Editing a nanobody against an RNA polymerase alpha subunit C-terminal domain-containing protein

The target is a bacterial RNA polymerase alpha subunit C-terminal domain-containing protein.

Target sequence: MSNQTTWPKGVSQPAQRALATAGIENLAQLTAISEAELLKLHGMGPKAIRHLREALAEQGLTFAPGITNLPEVD

Starting nanobody, numbered sequentially along the chain: QVQLVESGGGLVQAGGSLRLSCAASGRTLSNSNSGWFRQAPGKEREFVAVVRGITGITDYAHSVKGRFTISRDNAKNTVYLQMNSLKPEDTAVYYCAVVDFISETSLKFYWGQGTQVTVSS

In silico complex, binder last:
């Protein structure tokens, strides 16, 4: 089994097309993209985002963090 | 069309350091998310680090936090990965990745060609 794309059941065909058009073939790539950034894609809705978030969590992964007010330096 | 060229890989002993570079052309990195993924033999490509857009907010995989530092030089259109305290489990091909925000409703994910990092004990 290579890096074959098997998207969660709740990720609709329009959402899958949006991901394919963006060159996103697997869940790991979503760790470089925030939920807010992905949600802007044509065809991407909150339901698809929720299912993707759940699938990431099952693999111990998360979307990139959103914009925060906290400073990055220690 | 974005082109990404990685450099700086090589063979290093455990505990050593390497600095990877990824020079981008075609588009500027200042508004893009840019970062690094890695792939060990027989494993899936995994996230390592990202520096995001104009804000410059960074994030790291748990396994590299405290040892690796991502930075970006917008004038040189280059993203760097400083890898310190290297371990044999860091051995992988490291890929530069860029998420380009083409419009309000579209983005494109680009990969570099990869650079090999080998950490011997």
């Amino acid at each position: 089994m290579s890096n074959q794309t098997t998207w969660p059941k709740g990720v609709s065909q329009p959402a899958q097309r949006a991901l394919a058009t963006a060159g996103i073939e697997n869940l790991a790539q979503l760790t470089a993209i925030s939920e807010a950034e992905l949600l802007k894609l044509h065809g991407m809705g909150p339901k698809a985002i929720r299912h993707l978030r759940e699938a990431l969590a099952e693999q111990g992964l998360t979307f990139a963090p959103g914009i925060t007010n906290l400073p990055e330096v220690d | 069309q974005v082109q990404l060229v990685e450099s700086g890989g090589g063979l290093v002993q455990a505990g050593g350091s390497l600095r990877l570079s990824c020079a981008a052309s075609g588009r500027t990195l200042s508004n893009s998310n840019s970062g690094w993924f890695r792939q060990a033999p027989g494993k899936e490509r995994e996230f390592v680090a990202v520096v995001r857009g104009i804000t410059g907010i960074t994030d790291y995989a748990h396994s590299v936090k405290g040892r690796f530092t991502i930075s970006r030089d917008n004038a040189k259109n280059t993203v760097y990965l400083q890898m310190n305290s290297l371990k044999p489990e860091d051995t992988a091909v490291y890929y530069c990745a860029v998420v380009d925000f083409i419009s309000e409703t579209s983005l494109k994910f680009y990969w570099g060609q990869g650079t090999q990092v080998t950490v011997s004990s």

Nothing here was measured: all structures and effects on binding are a model's predictions.

The first variant makes the edit D100R in the nanobody's CDR3, and its predicted affinity is lower than that of the starting design, which serves as the baseline. The edit reverses a charge, but neither aspartate nor arginine holds a steady contact with the target here. The contacts therefore do not explain the decline, and the baseline is unchanged.

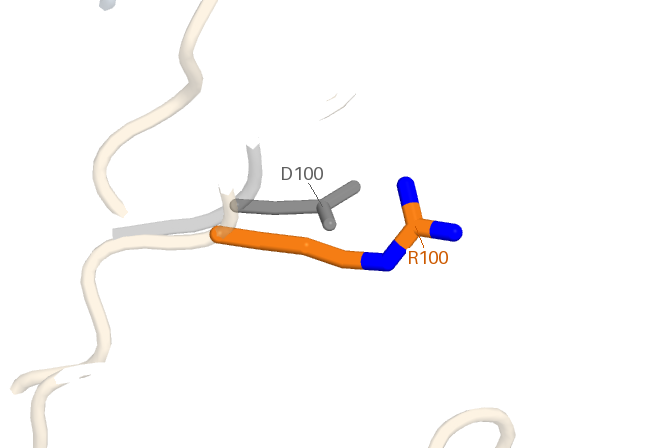
D100R, with no target residue near enough to draw; close-ups show the old side chain in gray, the new one in orange and any target residues in blue. These views use one predicted model apiece and draw its polar contacts as dashes; the discussion ignores those that don't recur across predictions.

L107N, also in CDR3, is expected to reduce affinity greatly. The baseline leucine nestles against target residues A22, I33 and L41, all nonpolar, whereas the asparagine variant cannot be placed on the target with confidence. Asparagine is close to leucine in size, but burying its amide costs hydrogen bonds to water that these neighbors probably cannot replace. Leucine stays.

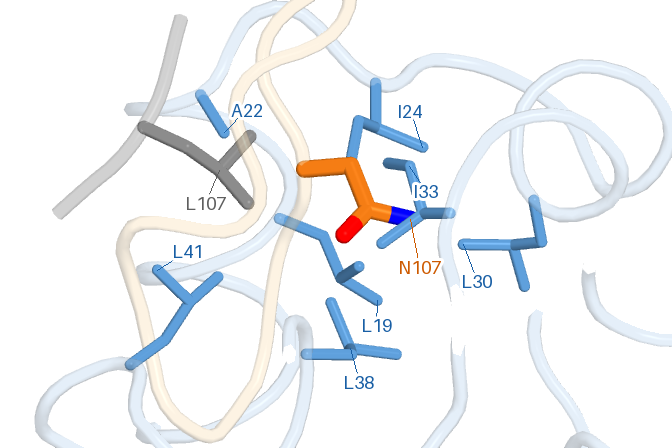
L107N laid onto the baseline pose, among target residues including A22, I24, I33 and L41.

Combining R52I in CDR2 with E104S in CDR3 gives a far poorer predicted binder. In the baseline, nanobody R52 forms a salt bridge with target E37 and a hydrogen bond to the backbone of target P65, while nanobody E104 only grazes target K40. No reliable complex emerges for the variant. Isoleucine can make neither of the arginine's polar interactions, but the paired edits cannot be judged separately from this result. Neither is kept.

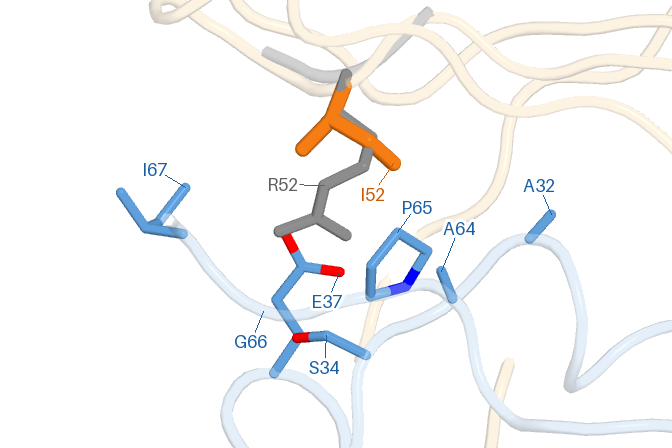
R52I superimposed on the baseline pose, near target residues including E37, A64 and P65.

The pair N33Q, in CDR1, and L107M is computed to be unfavorable. Nanobody N33 hydrogen bonds to target E37 and to the backbone of target A32; the longer glutamine retains only the bond to E37. Methionine at 107 still touches target I33 and L41, but exchanges A22 for E37, and the backbone hydrogen bond between nanobody T105 and target H42 disappears. Both edits conserve chemical character while altering reach, which may loosen the fit, though either could be responsible. The baseline stands.

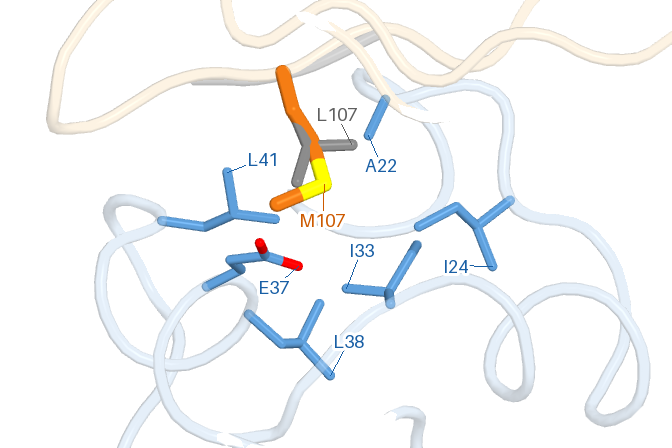
L107M beside target residues including A22, I33, E37 and L41.

With R52I alone, predicted affinity is much lower, and the binding mode is uncertain. This edit is thus enough to cause a large setback without E104S. The likely reason is that the present baseline depends on the arginine's links to target E37 and P65, and nothing in the variant makes up for their removal. The edit is set aside.

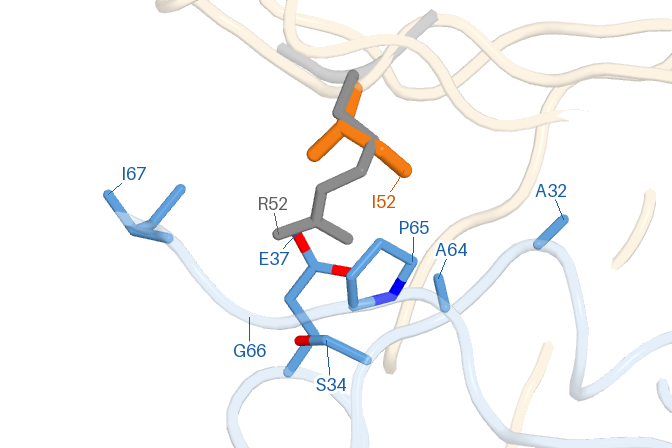
The single edit R52I overlaid on the baseline pose, with target S34, E37 and P65 among its neighbors.

L107G is predicted to be very harmful. Glycine has no side chain to offer target A22, I33 and L41, and the model finds no convincing arrangement of the two proteins. The edit presumably leaves the hydrophobic patch uncovered and may also make CDR3 more flexible. Taken with the asparagine variant, it suggests that position 107 needs both bulk and nonpolar character, so leucine is retained.

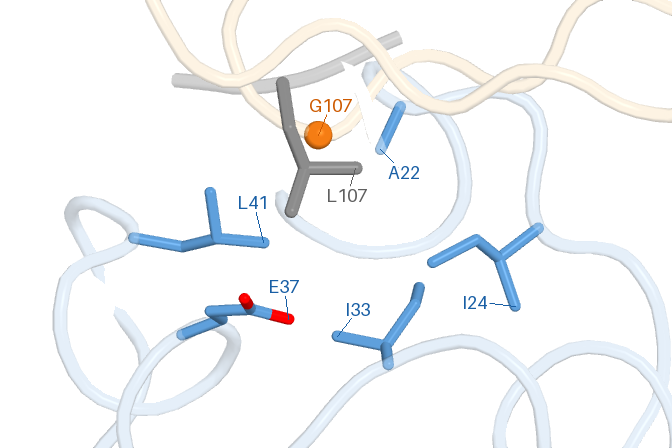
L107G placed on the baseline pose, facing target A22, I24, I33, E37 and L41.

The CDR2 edit I57V is predicted to be harmless, leaving affinity about the same. Valine is isoleucine shortened by a carbon, and neither residue engages the target consistently in this setting, so there is apparently little to lose. With no gain either, the baseline keeps I57.

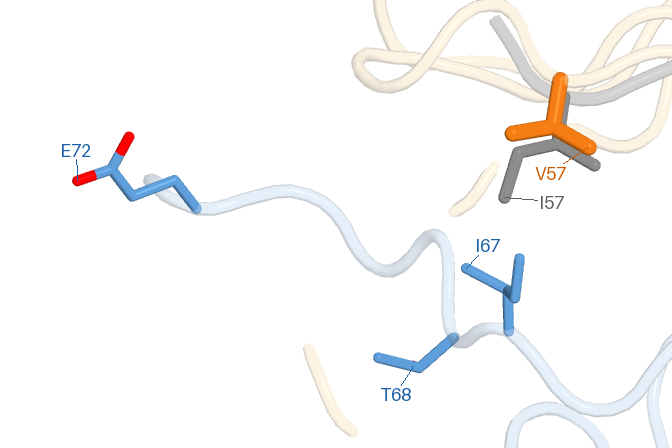
I57V near target I67, T68 and E72.

F101R, in CDR3, is expected to reduce affinity. The phenylalanine ring rests against target E37, whereas the arginine merely brushes E37 and the nearby K40. A positive charge might seem a natural partner for glutamate, but no salt bridge forms, and the lysine could repel it. A broad ring appears to suit this surface better than a flexible, charged chain, and F101 remains.

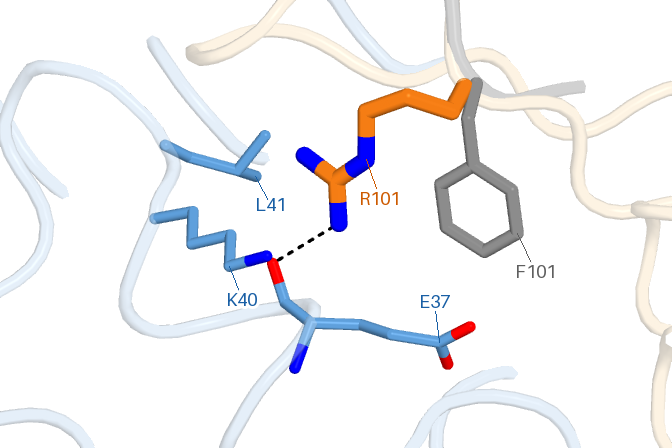
F101R alongside target E37, K40 and L41.

The L107Y variant is a much poorer predicted binder. Leucine's contacts with target A22, I33 and L41 give way to a complex too uncertain to interpret. Tyrosine supplies plenty of bulk, but its rigid ring may fit badly, and its hydroxyl would need a partner in largely nonpolar surroundings. Shape probably matters as well as size, and the edit is dropped.

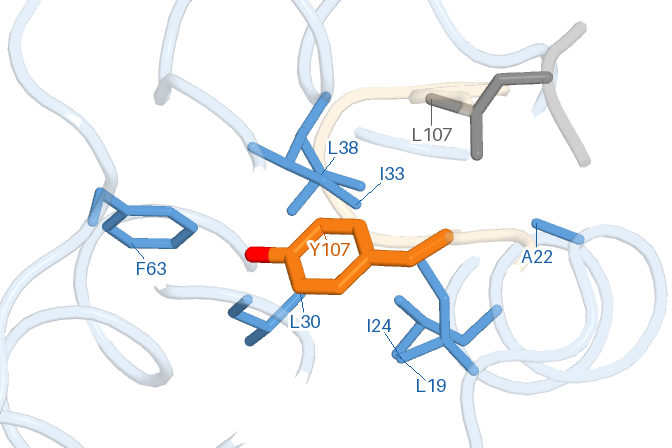
L107Y laid onto the baseline pose, among target residues including L19, A22, I33 and L38.

Together, T58I in CDR2 and T105D in CDR3 are computed to be strongly unfavorable. Nanobody T58 has no lasting contact with the target, while T105 makes a backbone-to-backbone hydrogen bond with target H42. The variant yields no trustworthy pose. Aspartate could in principle make the same backbone bond, so any harm from it might come from its charge or an altered loop shape, but an effect of T58I cannot be excluded. Both threonines stay.

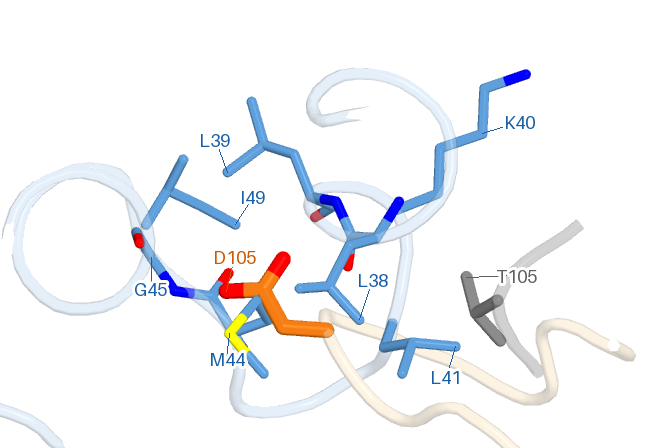
T105D superimposed on the baseline pose, near target residues including L38, K40, L41 and M44.

Predicted affinity is far lower when E104Y and F109S are made together in CDR3. Nanobody E104 has only a glancing contact with target K40. F109 does more, lying against target I24 and Q29 while its backbone hydrogen bonds to that of target A22. The variant has no well-defined position on the target. Replacing the ring with a small polar group is a plausible cause, although the tyrosine may contribute too. The pair is discarded.

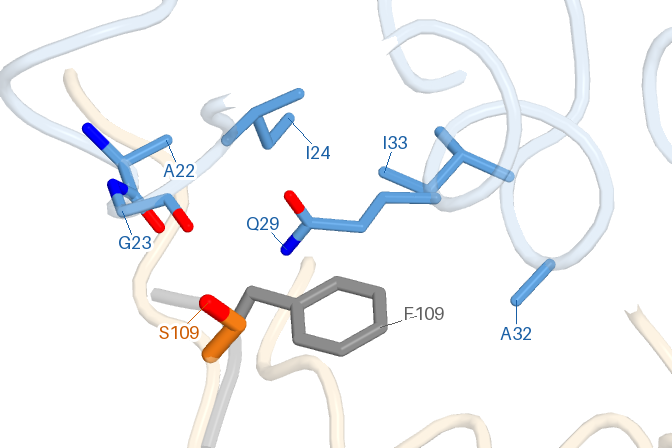
F109S overlaid on the baseline pose, beside target residues including A22, I24 and Q29.

I102P, another CDR3 edit, is expected to enhance affinity. Neither isoleucine nor proline makes a steady contact with the target, and the backbone hydrogen bond from nanobody T105 to target H42 is actually lost, so the contacts do not account for the gain. Proline restricts backbone rotation and may favor a loop shape suited to binding, but that is only an inference. This variant becomes the baseline.

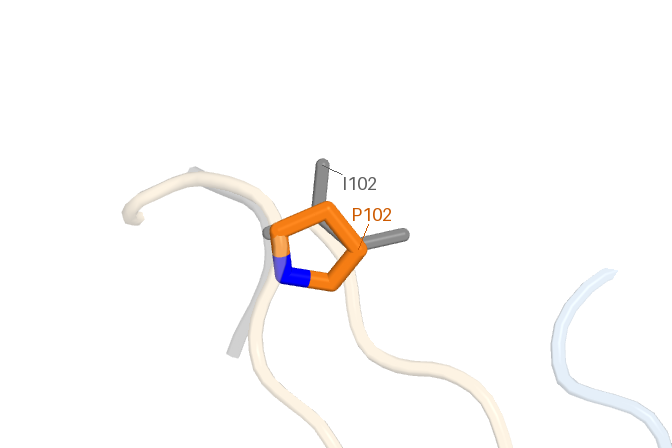
I102P, with no target residue close enough to be shown.

On the new baseline, F109V is predicted to be severely harmful. The phenylalanine's contacts with target I24 and Q29, and its backbone bond to target A22, are replaced by an unreliable pose. Valine is hydrophobic, but it is much shorter and branches close to the backbone. Since this edit is made alone, it suggests that position 109 needs the reach or flat face of the ring, which is also consistent with the earlier serine variant. F109 is kept.

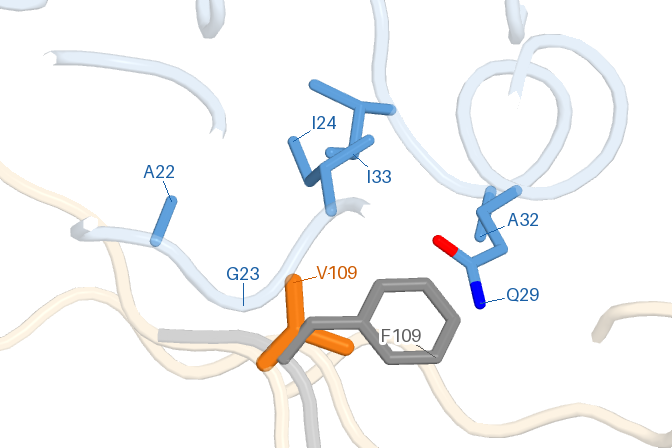
F109V next to target residues including A22, I24, Q29 and I33.

The next variant combines R52I with D100R and is a better predicted binder than the baseline. At position 52, the arginine's salt bridge with target E37, contact with A64 and hydrogen bond to the P65 backbone are exchanged for a nonpolar contact between isoleucine and P65. At position 100, where aspartate had no steady partner, arginine lies along target E72 and forms a salt bridge with it. Nanobody N33 also gains a hydrogen bond to target N69, while nanobody F101 gains a contact with N69 and a backbone-to-backbone hydrogen bond with E72.

Each edit was computed to be unfavorable alone in the starting design. Together, and with P102 present, they seem to support a different arrangement that engages the target's C-terminal tail and can do without R52. These variants do not separate the roles of the two edits or show whether the proline is required. Both edits enter the baseline.

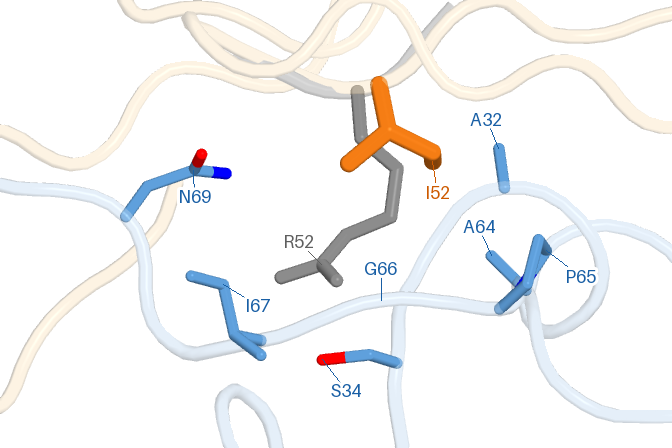
R52I beside target residues including A64, P65, I67 and N69.

V50M in CDR2, paired with L107F, is computed to be highly unfavorable. Methionine touches target A32, just as valine does. Phenylalanine retains the leucine's contacts with target A22, I33 and L41 and adds I24 and L38. Elsewhere, nanobody I57 meets target I67, while nanobody T105 loses a contact with target H42. A longer list of neighbors need not mean a better fit: either enlarged side chain could crowd the interface, though the contacts do not settle the cause. Neither edit is carried forward.

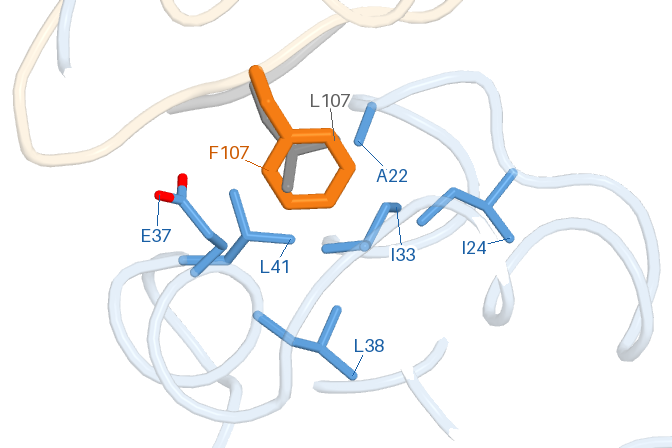
L107F among target A22, I24, I33, E37, L38 and L41.

With N31S in CDR1 and E104S in CDR3, predicted affinity is essentially unchanged. Nanobody N31 only skims target N69, L70, P71 and E72, and serine there makes no steady contact. In this baseline, nanobody E104 forms a salt bridge with target K40 and leans on target P71; its replacement keeps just a faint contact with K40. Either these interactions contribute little or the edits offset each other. The baseline stays as it is.

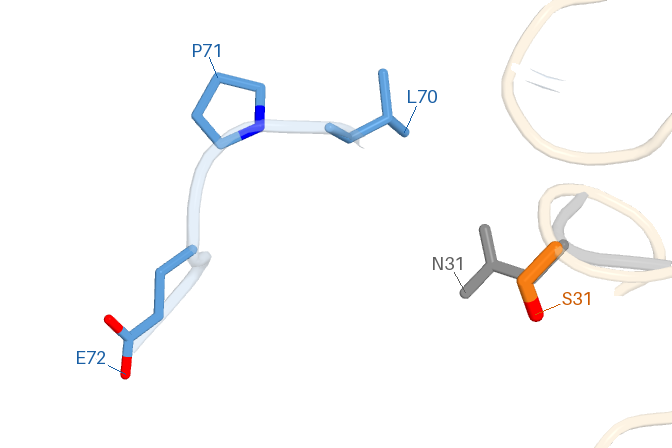
N31S near target L70, P71 and E72.

E104S by itself is likewise predicted to be harmless, with no clear gain. Again the salt bridge with target K40 and the contact with P71 dwindle to a light touch on K40, so N31S is not needed to compensate. A surface salt bridge can be worth little because both charges are also well solvated when apart, which may be the case here. E104 remains in the baseline.

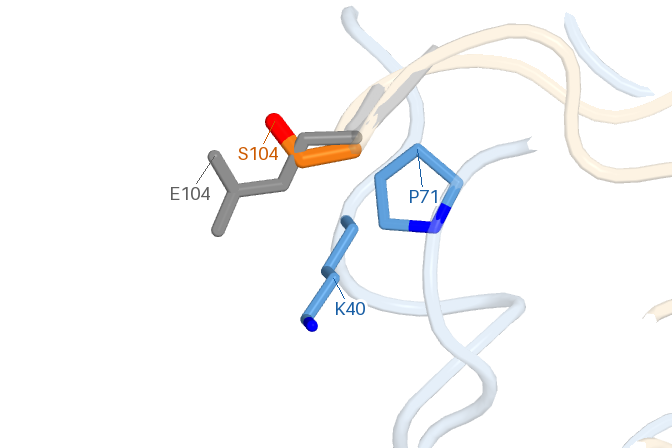
E104S with target K40 and P71.

The best design overall carries R52I, D100R and I102P. Its predicted affinity is much higher than that of the starting nanobody, and its interface is modelled with confidence.

Final sequence: QVQLVESGGGLVQAGGSLRLSCAASGRTLSNSNSGWFRQAPGKEREFVAVVIGITGITDYAHSVKGRFTISRDNAKNTVYLQMNSLKPEDTAVYYCAVVRFPSETSLKFYWGQGTQVTVSS

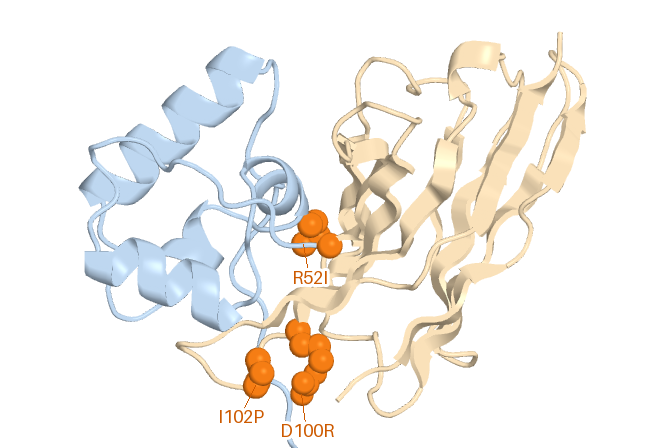
The final complex, with the target in pale blue, the nanobody in pale orange and the side chains that differ from the start as orange spheres.

Against this target, the predictions favor a closely fitted hydrophobic center: leucine at nanobody position 107 against target A22, I33 and L41, and phenylalanine at 109 against target I24 and Q29. Nanobody V50, V99 and the framework aromatics F37, F47 and W111 cover the adjoining target surface from A28 to I33, although only V50 was edited, and never alone. Phenylalanine is preferred to arginine at 101, beside target E37.

The predictions also favor engaging the target's tail, with nanobody I52 against target P65, R100 paired with target E72, and N33 hydrogen bonded to target N69, all in the presence of proline at 102. In the final model, nanobody R27 extends this contact with a salt bridge to target D74. Nanobody positions 31 and 104 tolerate serine, and 57 tolerated valine in the starting design. The changes to avoid are polar, very small or aromatic residues at 107, small residues at 109, and R52I or D100R made alone in the starting sequence.